# Designing a minibinder against PTS cellobiose transporter subunit IIA

The target is subunit IIA of a cellobiose transporter from Bacillota, part of the bacterial phosphotransferase system (PTS) for sugar uptake. The sequence used may be a single domain of the protein.

Target sequence: MEALYEASFTLIGIAGDSKAESMQAIDCCKQGDFEGARKHLAAADETMVKAHDAQTEMLQQEAEGNPVPVNIILVHAQDHLTMAQVMRDMAEQFMDLYQTVQTLKESK

The site is almost entirely helical, covering one face of the target from M1 to D27 and a second stretch from I72 to M87. The binder has 69 residues and meets this surface mainly with its helices 1 and 3.

Starting binder: NLSGMSREEKLPRLGILLIILARDPDGERAEEIVAEVKELVEEIGDPKISELVDRILRARARRVARRRQ

Predicted starting complex, target first:
Amino acid sequence: MEALYEASFTLIGIAGDSKAESMQAIDCCKQGDFEGARKHLAAADETMVKAHDAQTEMLQQEAEGNPVPVNIILVHAQDHLTMAQVMRDMAEQFMDLYQTVQTLKESK
Amino acid sequence: NLSGMSREEKLPRLGILLIILARDPDGERAEEIVAEVKELVEEIGDPKISELVDRILRARARRVARRRQ
């Protein structure tokens, strides 16, 4: 019980930090700092590594017949992790767009 | 009162408050909820829980700051 809350709070915190890195990447793009944007996207990915490892461990336990107990805080944690990944993917798309806009402005 | 709650009662309440805060991080009750979260964390007295919750609260603060931009 307590271990599940600790794991859930850890995942929520990791997700929050990763989301922040993705948003910082977009901020860099707005300022034309695409090197900085790429560094923030890499940091977002690096932050998520421990979360992905924990998710994989849970899936392996379930496949072995020992599913992790589920409660509302764990569901909340998984939602935040999914959103962090989506935000990271969207930030990369915004970076591509801002780079294209910058290139068009410079060629005119 | 908070001093009368067991650890088994405090952890679920902490989780509920964090969920409510995530849904409305800058609502009218947000600062009140943050204060209760901090009180629960101090009463639990677990350095690991304190560090984990602090990380979550910093993420909330960044979201609030960004919404004001």
């Amino acid at each position: 019980m307590e271990a599940l809350y600790e794991a859930s709070f850890t995942l929520i915190g990791i997700a929050g930090d990763s989301k922040a890195e993705s948003m910082q990447a977009i901020d860099c793009c707005k300022q034309g700092d695409f090197e900085g944007a790429r560094k923030h996207l890499a940091a977002a990915d690096e932050t998520m590594v421990k979360a992905h490892d924990a998710q994989t461990e849970m899936l392996q336990q379930e496949a072995e017949g020992n599913p992790v107990p589920v409660n509302i805080i764990l569901v909340h944690a998984q939602d935040h992790l999914t959103m962090a990944q989506v935000m990271r993917d969207m930030a990369e798309q915004f970076m591509d767009l801002y780079q294209t806009v910058q290139t068009l402005k410079e060629s005119k | 009162n908070l001093s009368g709650m067991s650890r088994e009662e405090k952890l679920p309440r902490l989780g509920i408050l964090l969920i409510i805060l995530a849904r409305d991080p800058d609502g009218e009750r947000a600062e009140e909820i943050v204060a209760e979260v901090k009180e629960l964390v101090e009463e639990i007295g677990d350095p690991k829980i304190s560090e984990l919750v602090d990380r979550i609260l910093r993420a909330r603060a960044r979201r609030v700051a960004r919404r004001r931009q």

All structures and outcomes here come from model predictions, not from experiments. Each mutant is built on and compared with the reference, the best design up to that point. Mutations always refer to the binder.

## P12L and A59N

P12L with A59N gives what is likely a better binder than the starting design, and it becomes the reference. On helix 1, L12 keeps proline's contact with target Y5 and also reaches I73. On helix 3, N59 rests against target G16 as alanine did, adding hydrogen bonds to D17 and the G13 backbone. Leucine suits a hydrophobic patch, and an amide can reach backbone left exposed by glycine, so either mutation could be responsible.

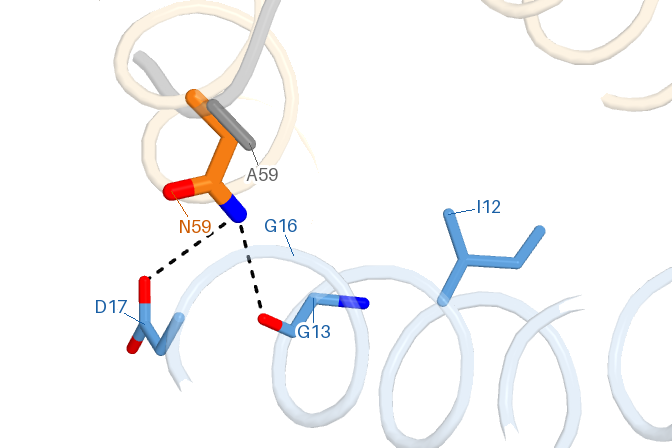
A59N beside target I12, G13, G16 and D17, with the old side chain in gray, the new one in orange and target residues in blue. The close-ups each come from a single predicted structure, whose polar contacts are dashed; a bond that most other predictions lack is treated as absent in the text.

## K48H and I56V

Introduced together, K48H and I56V compromise the predicted affinity, and neither is kept. K48 forms a salt bridge with target E6, which the shorter, mostly neutral histidine only grazes. V56 still meets target I12 but falls short of F9. Either loss on helix 3 could explain the decline.

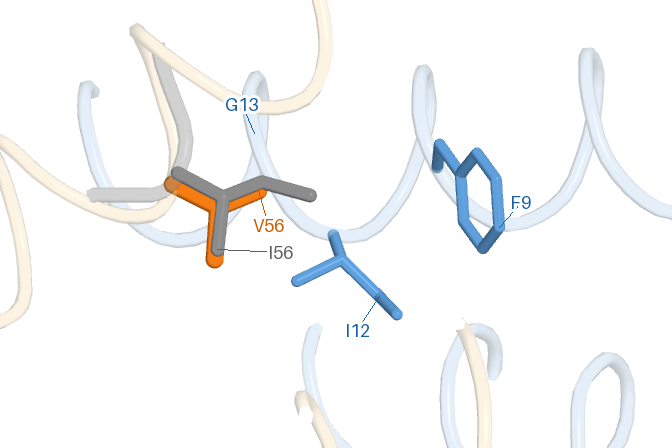
I56V with target F9, I12 and G13.

## R7H

In mutant R7H, predicted target binding is preserved, and the reference stands. Arginine on helix 1 forms a salt bridge with target E2, whereas histidine hardly reaches it. The bridge from binder K48 to target E6 also disappears. These ion pairs seem to contribute little, perhaps because water competes for them.

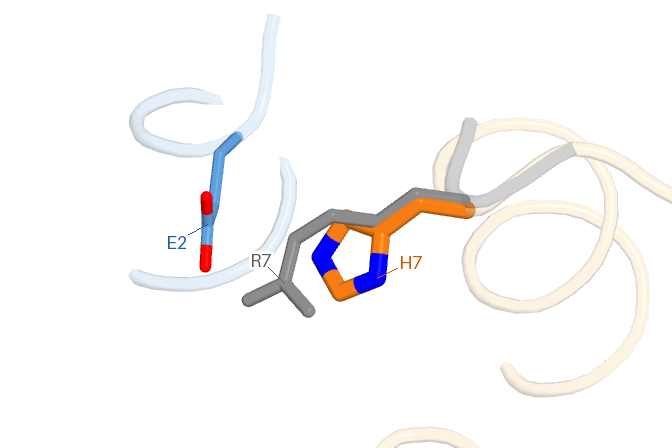
R7H next to target E2.

## A22H and R66W

A22H plus R66W likely makes a better binder, and this mutant becomes the reference. Alanine on helix 1 only brushes target H80, while H22 lies against both H76 and H80. On helix 3, W66 trades arginine's salt bridge with target D27 for a hydrogen bond, keeps M23, and adds packing against I26 and a hydrogen bond to the M23 backbone. Binder Q69 also bonds to D27. Both rings plausibly help by covering more surface, though their shares cannot be separated.

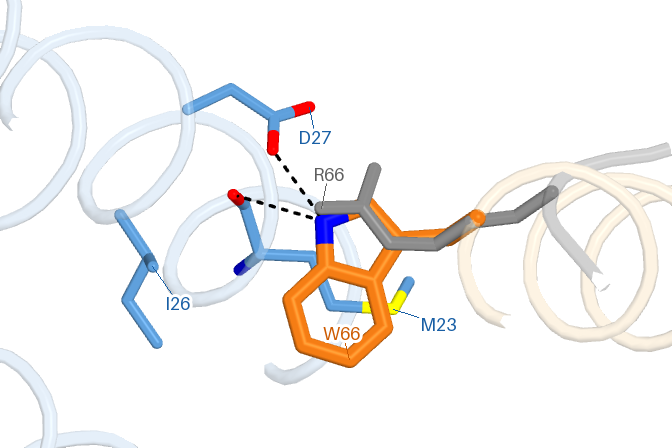
R66W with target M23, I26 and D27.

## G15S and I19S

With G15S and I19S, the predicted affinity is compromised, and both are dropped. S15 gains contact with target I73, but S19 loses isoleucine's hold on that residue and retains only H76. Binder L12 also comes away from target Y5 and I73. Small polar side chains probably suit this hydrophobic part of the site poorly.

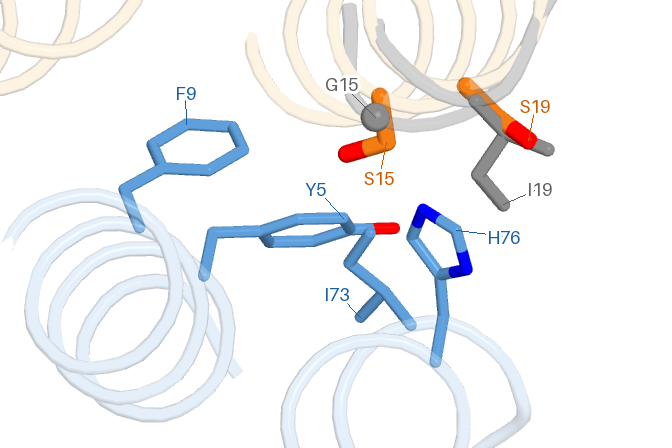
G15S and I19S facing target Y5, F9, I73 and H76.

## L52I and R62Y

Mutant L52I/R62Y shows diminished binding in the prediction and is set aside. I52 touches target F9 and T10 just as leucine does. Y62 exchanges a salt bridge with target D17 for packing against A20 and M23. The cost could lie in the lost charge or in isoleucine's branching close to the backbone.

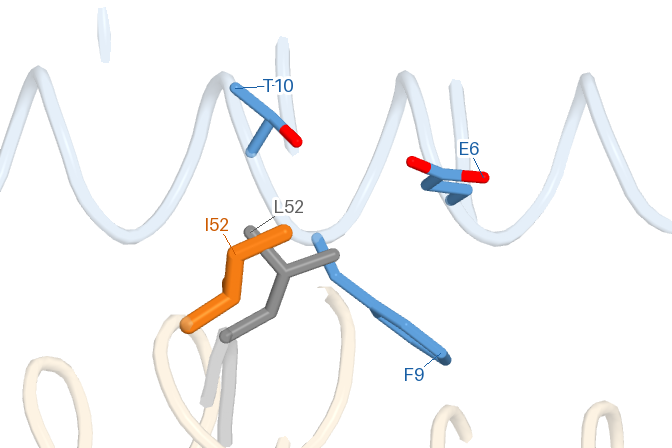
L52I with target E6, F9 and T10.

## E8Y and L11I

E8Y with L11I likely makes a far poorer binder, so the reference stays. E8 contacts target M1 and Y5 and hydrogen-bonds to Y5, while tyrosine keeps only the Y5 packing. I11 retains leucine's partners, target E2 and Y5, but binder L12 loses I73. Helix 1 may sit less well, although the contacts only partly explain so large a drop.

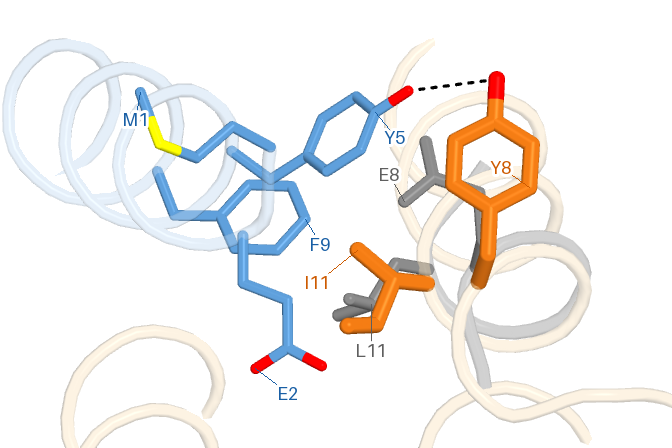
L11I and E8Y near target M1, E2, Y5 and F9.

## L52R and R55H

Introducing L52R and R55H lowers the predicted affinity, and neither is retained. R52 stays against target F9 and T10, adding a salt bridge to E6 and a hydrogen bond to T10. H55 loses arginine's contact with target I14 and replaces its D17 salt bridge with a hydrogen bond. The new polar contacts may not repay the cost of placing a charge beside the F9 ring.

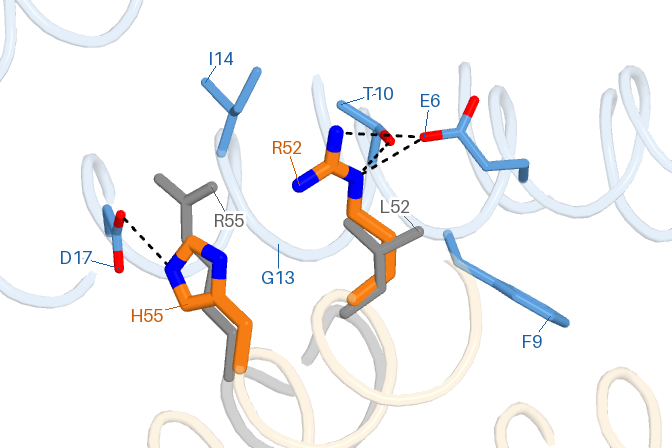
L52R and R55H along target E6, F9, T10, G13, I14 and D17.

## E8K and L11V

In mutant E8K/L11V, predicted binding is greatly diminished, and the reference is unchanged. K8 loses target Y5 and scarcely meets M1. The smaller V11 keeps Y5 but loses E2, and binder L12 again leaves I73. As with E8Y/L11I, the Y5 hydrogen bond is gone and position 11 has a β-branched residue, which is less favorable in a helix. Either could be the problem.

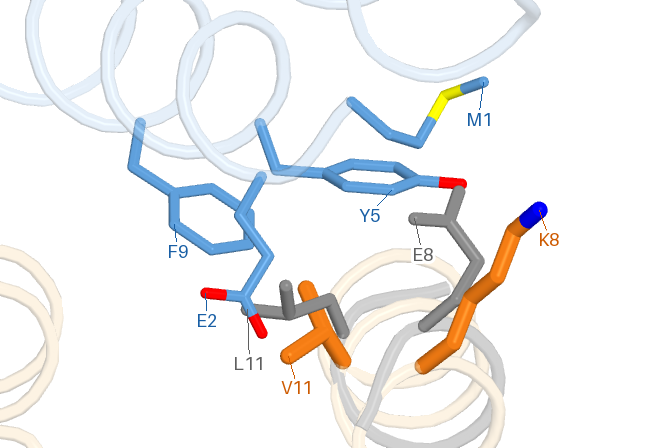
L11V and E8K near target M1, E2, Y5 and F9.

## R7L and L12M

R7L with L12M is likely on par with the reference and is not adopted. L7 rests against target E2 without the salt bridge, again suggesting that this charge is dispensable. Methionine, flexible and hydrophobic, covers target Y5 and I73 as L12 does.

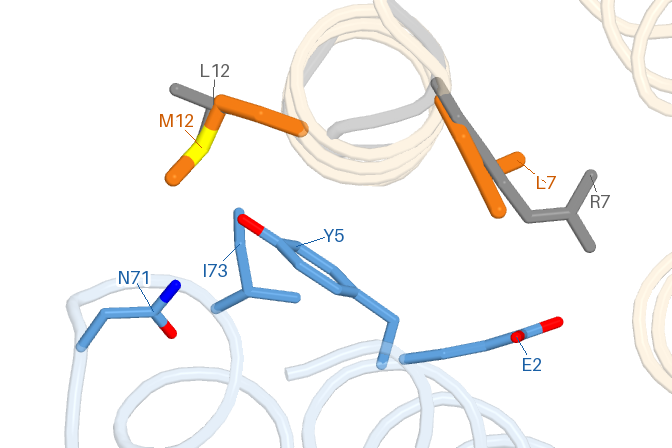
L12M and R7L with target E2, Y5, N71 and I73.

## L12D

Introduced alone, L12D conserves the predicted affinity, and leucine stays. Aspartate gives up target I73 but remains against Y5 and hydrogen-bonds to it. Binder I19 and I49 pick up target I72 and E6, respectively. These gains may offset the loss, and position 12 apparently need not be hydrophobic.

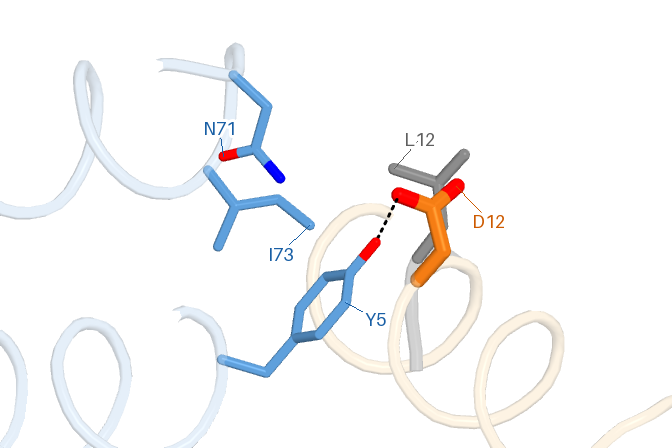
L12D with target Y5, N71 and I73.

## L52V and R63K

Mutant L52V/R63K has diminished predicted binding and is discarded. V52 still contacts target F9 and T10. R63 only skims target M23, and lysine has no lasting contact. These small differences explain little. Each replacement of L52 has accompanied a decline, hinting that leucine fits best, though each came with another mutation.

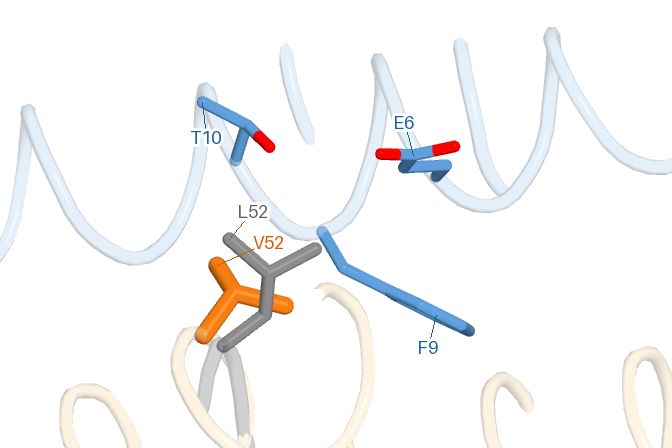
L52V with target E6, F9 and T10.

## G15H and D46E

G15H with D46E likely makes a far poorer binder and is rejected. The model cannot place this mutant on the target with confidence, so its contacts are unknown. In the reference, G15 lies just off target F9 and I73, where a histidine ring may not fit. D46 sits in a loop near the target's acidic E2 and E6, and glutamate keeps that like charge. Crowding at position 15 is a plausible but untested cause.

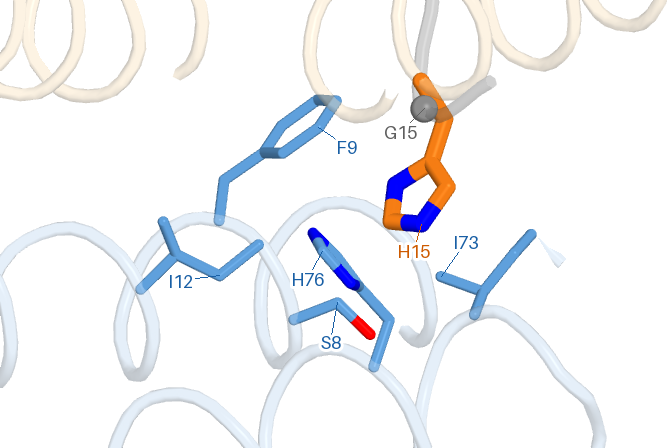
G15H with target S8, F9, I12, I73 and H76.

## L18I

On its own, L18I improves the predicted affinity and becomes part of the reference. Both side chains lie against target F9, and the differences appear elsewhere. Binder I19 gains target I72, H22 hydrogen-bonds to H76, and I49 reaches E6, while R62 loses its bridge to D17. Isoleucine's shape may let helix 1 settle more closely.

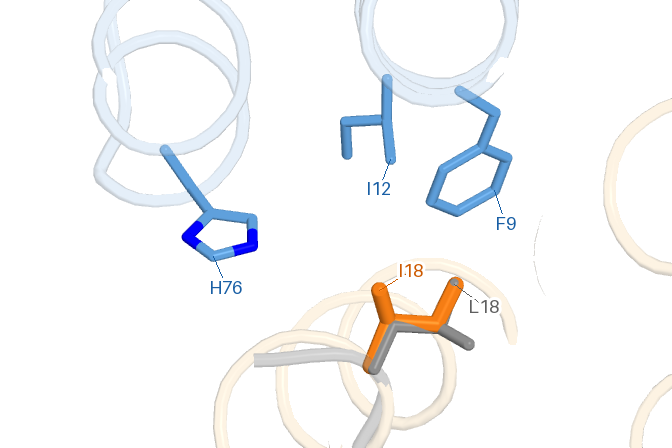
L18I with target F9, I12 and H76.

## I19Q

In mutant I19Q, predicted binding is diminished, so isoleucine stays. I19 spans target I72, I73 and H76, whereas glutamine holds only H76. The bridge from binder R62 to target D17 returns without making up the loss. Together with the earlier serine, this points to a need for a hydrophobic side chain against the target's isoleucines.

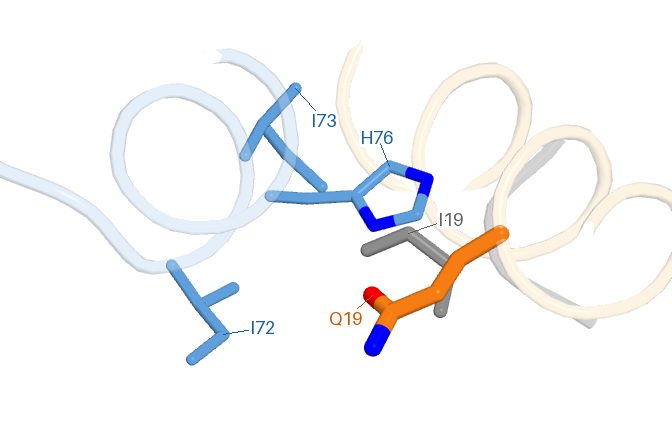
I19Q with target I72, I73 and H76.

## L14Y and W66Y

L14Y with W66Y is likely a far poorer binder than the reference, and neither is kept. Y14 contacts target F9 as leucine does, but binder I18 loses that ring. Y66 keeps only its packing against target M23, giving up I26, M87 and the hydrogen bonds to D27 and the M23 backbone. Tyrosine seems unable to stand in for the larger indole, though added bulk at position 14 may also hurt.

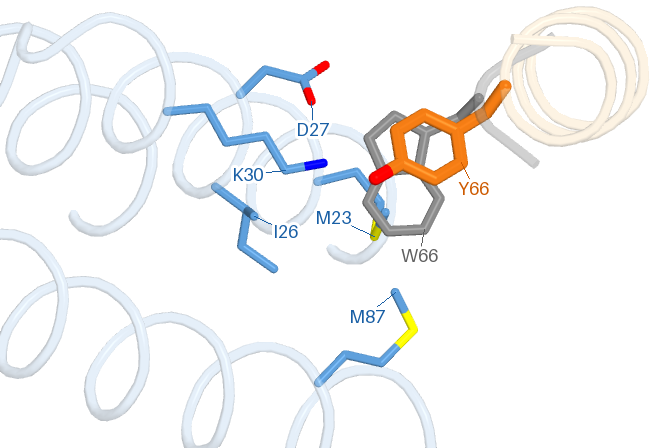
W66Y with target M23, I26, D27, K30 and M87.

## R7H and R63E

Introduced together, R7H and R63E improve the predicted affinity, making this the new reference. H7 hydrogen-bonds to target E2 in place of the salt bridge. E63 settles against target M23, which arginine only skims, and binder I49 shifts from target E6 to F9. R7H alone was neutral in an earlier background, which hints at R63E without isolating it.

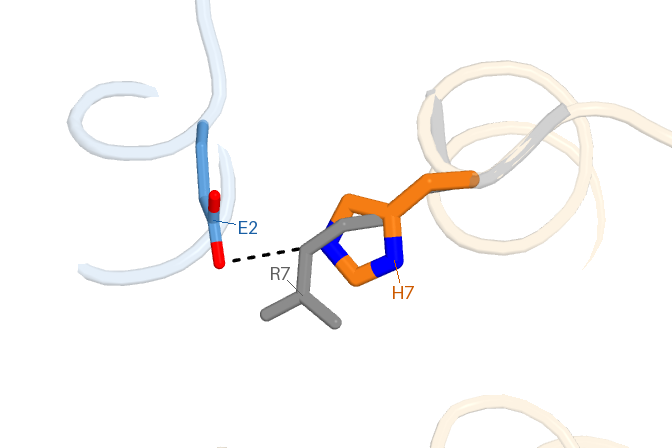
R7H next to target E2.

## G4S and R55V

Mutant G4S/R55V preserves predicted binding and is not carried forward. Position 4 lies in a loop and has no lasting target contact with either residue. V55 keeps target G13 but loses I14 and the D17 salt bridge, and binder N59 loses its bond to the G13 backbone. The contacts do not explain this tolerance, but R55 appears replaceable.

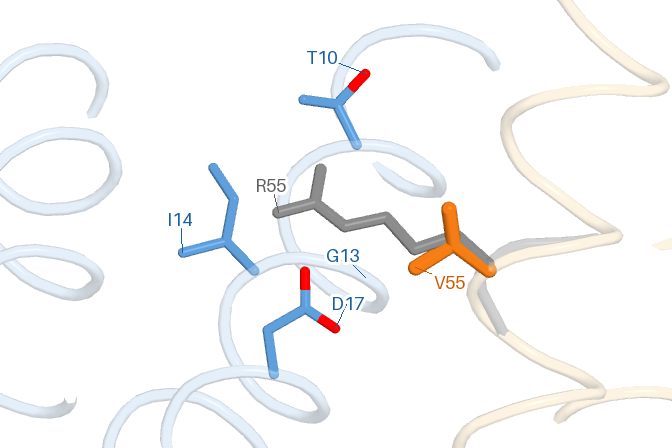
R55V with target T10, G13, I14 and D17.

## The final design

The best design carries R7H, P12L, L18I, A22H, A59N, R63E and R66W. It is predicted to bind far better than the starting design, and its interface is modelled with confidence.

Final binder: NLSGMSHEEKLLRLGILIIILHRDPDGERAEEIVAEVKELVEEIGDPKISELVDRILRNRAREVAWRRQ

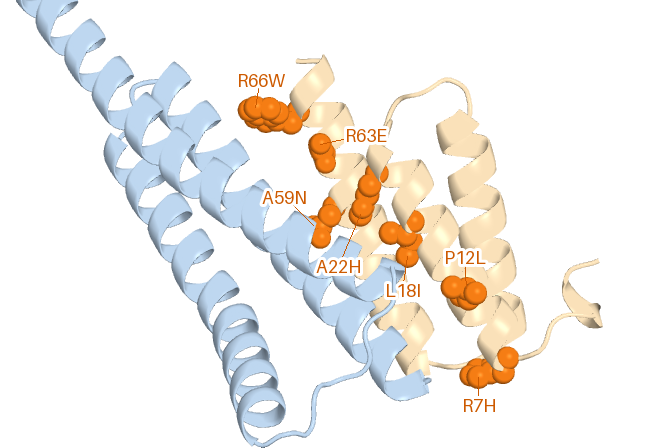
The whole final complex, with the target in pale blue, the binder in pale orange and side chains that differ from the start as orange spheres.

## What this target wants from a binder

The predictions favor aliphatic side chains around target F9, supplied by binder L14, I18, I49, L52 and I56, and a hydrophobic I19 against target I72, I73 and H76. Single mutations directly support isoleucine at 18 and 19, while most other preferences rest on paired changes.

Around this core, they favor binder E8 and L11 near target M1, E2 and Y5, H22 against H76 and H80, and an amide at 59 for G13 and D17. At the far end, the favored residues are a tryptophan at 66, spanning target M23, I26, D27 and M87, and a glutamate at 63 beside M23.

Binder positions 7 and 12 tolerate varied chemistry, and the salt bridges from R7 and R55 appear optional. The predictions argue against polar residues at 19 and, less directly, against bulk at 14 or 15, smaller side chains at 56 or 66, and replacing L52 or the E8/L11 pair.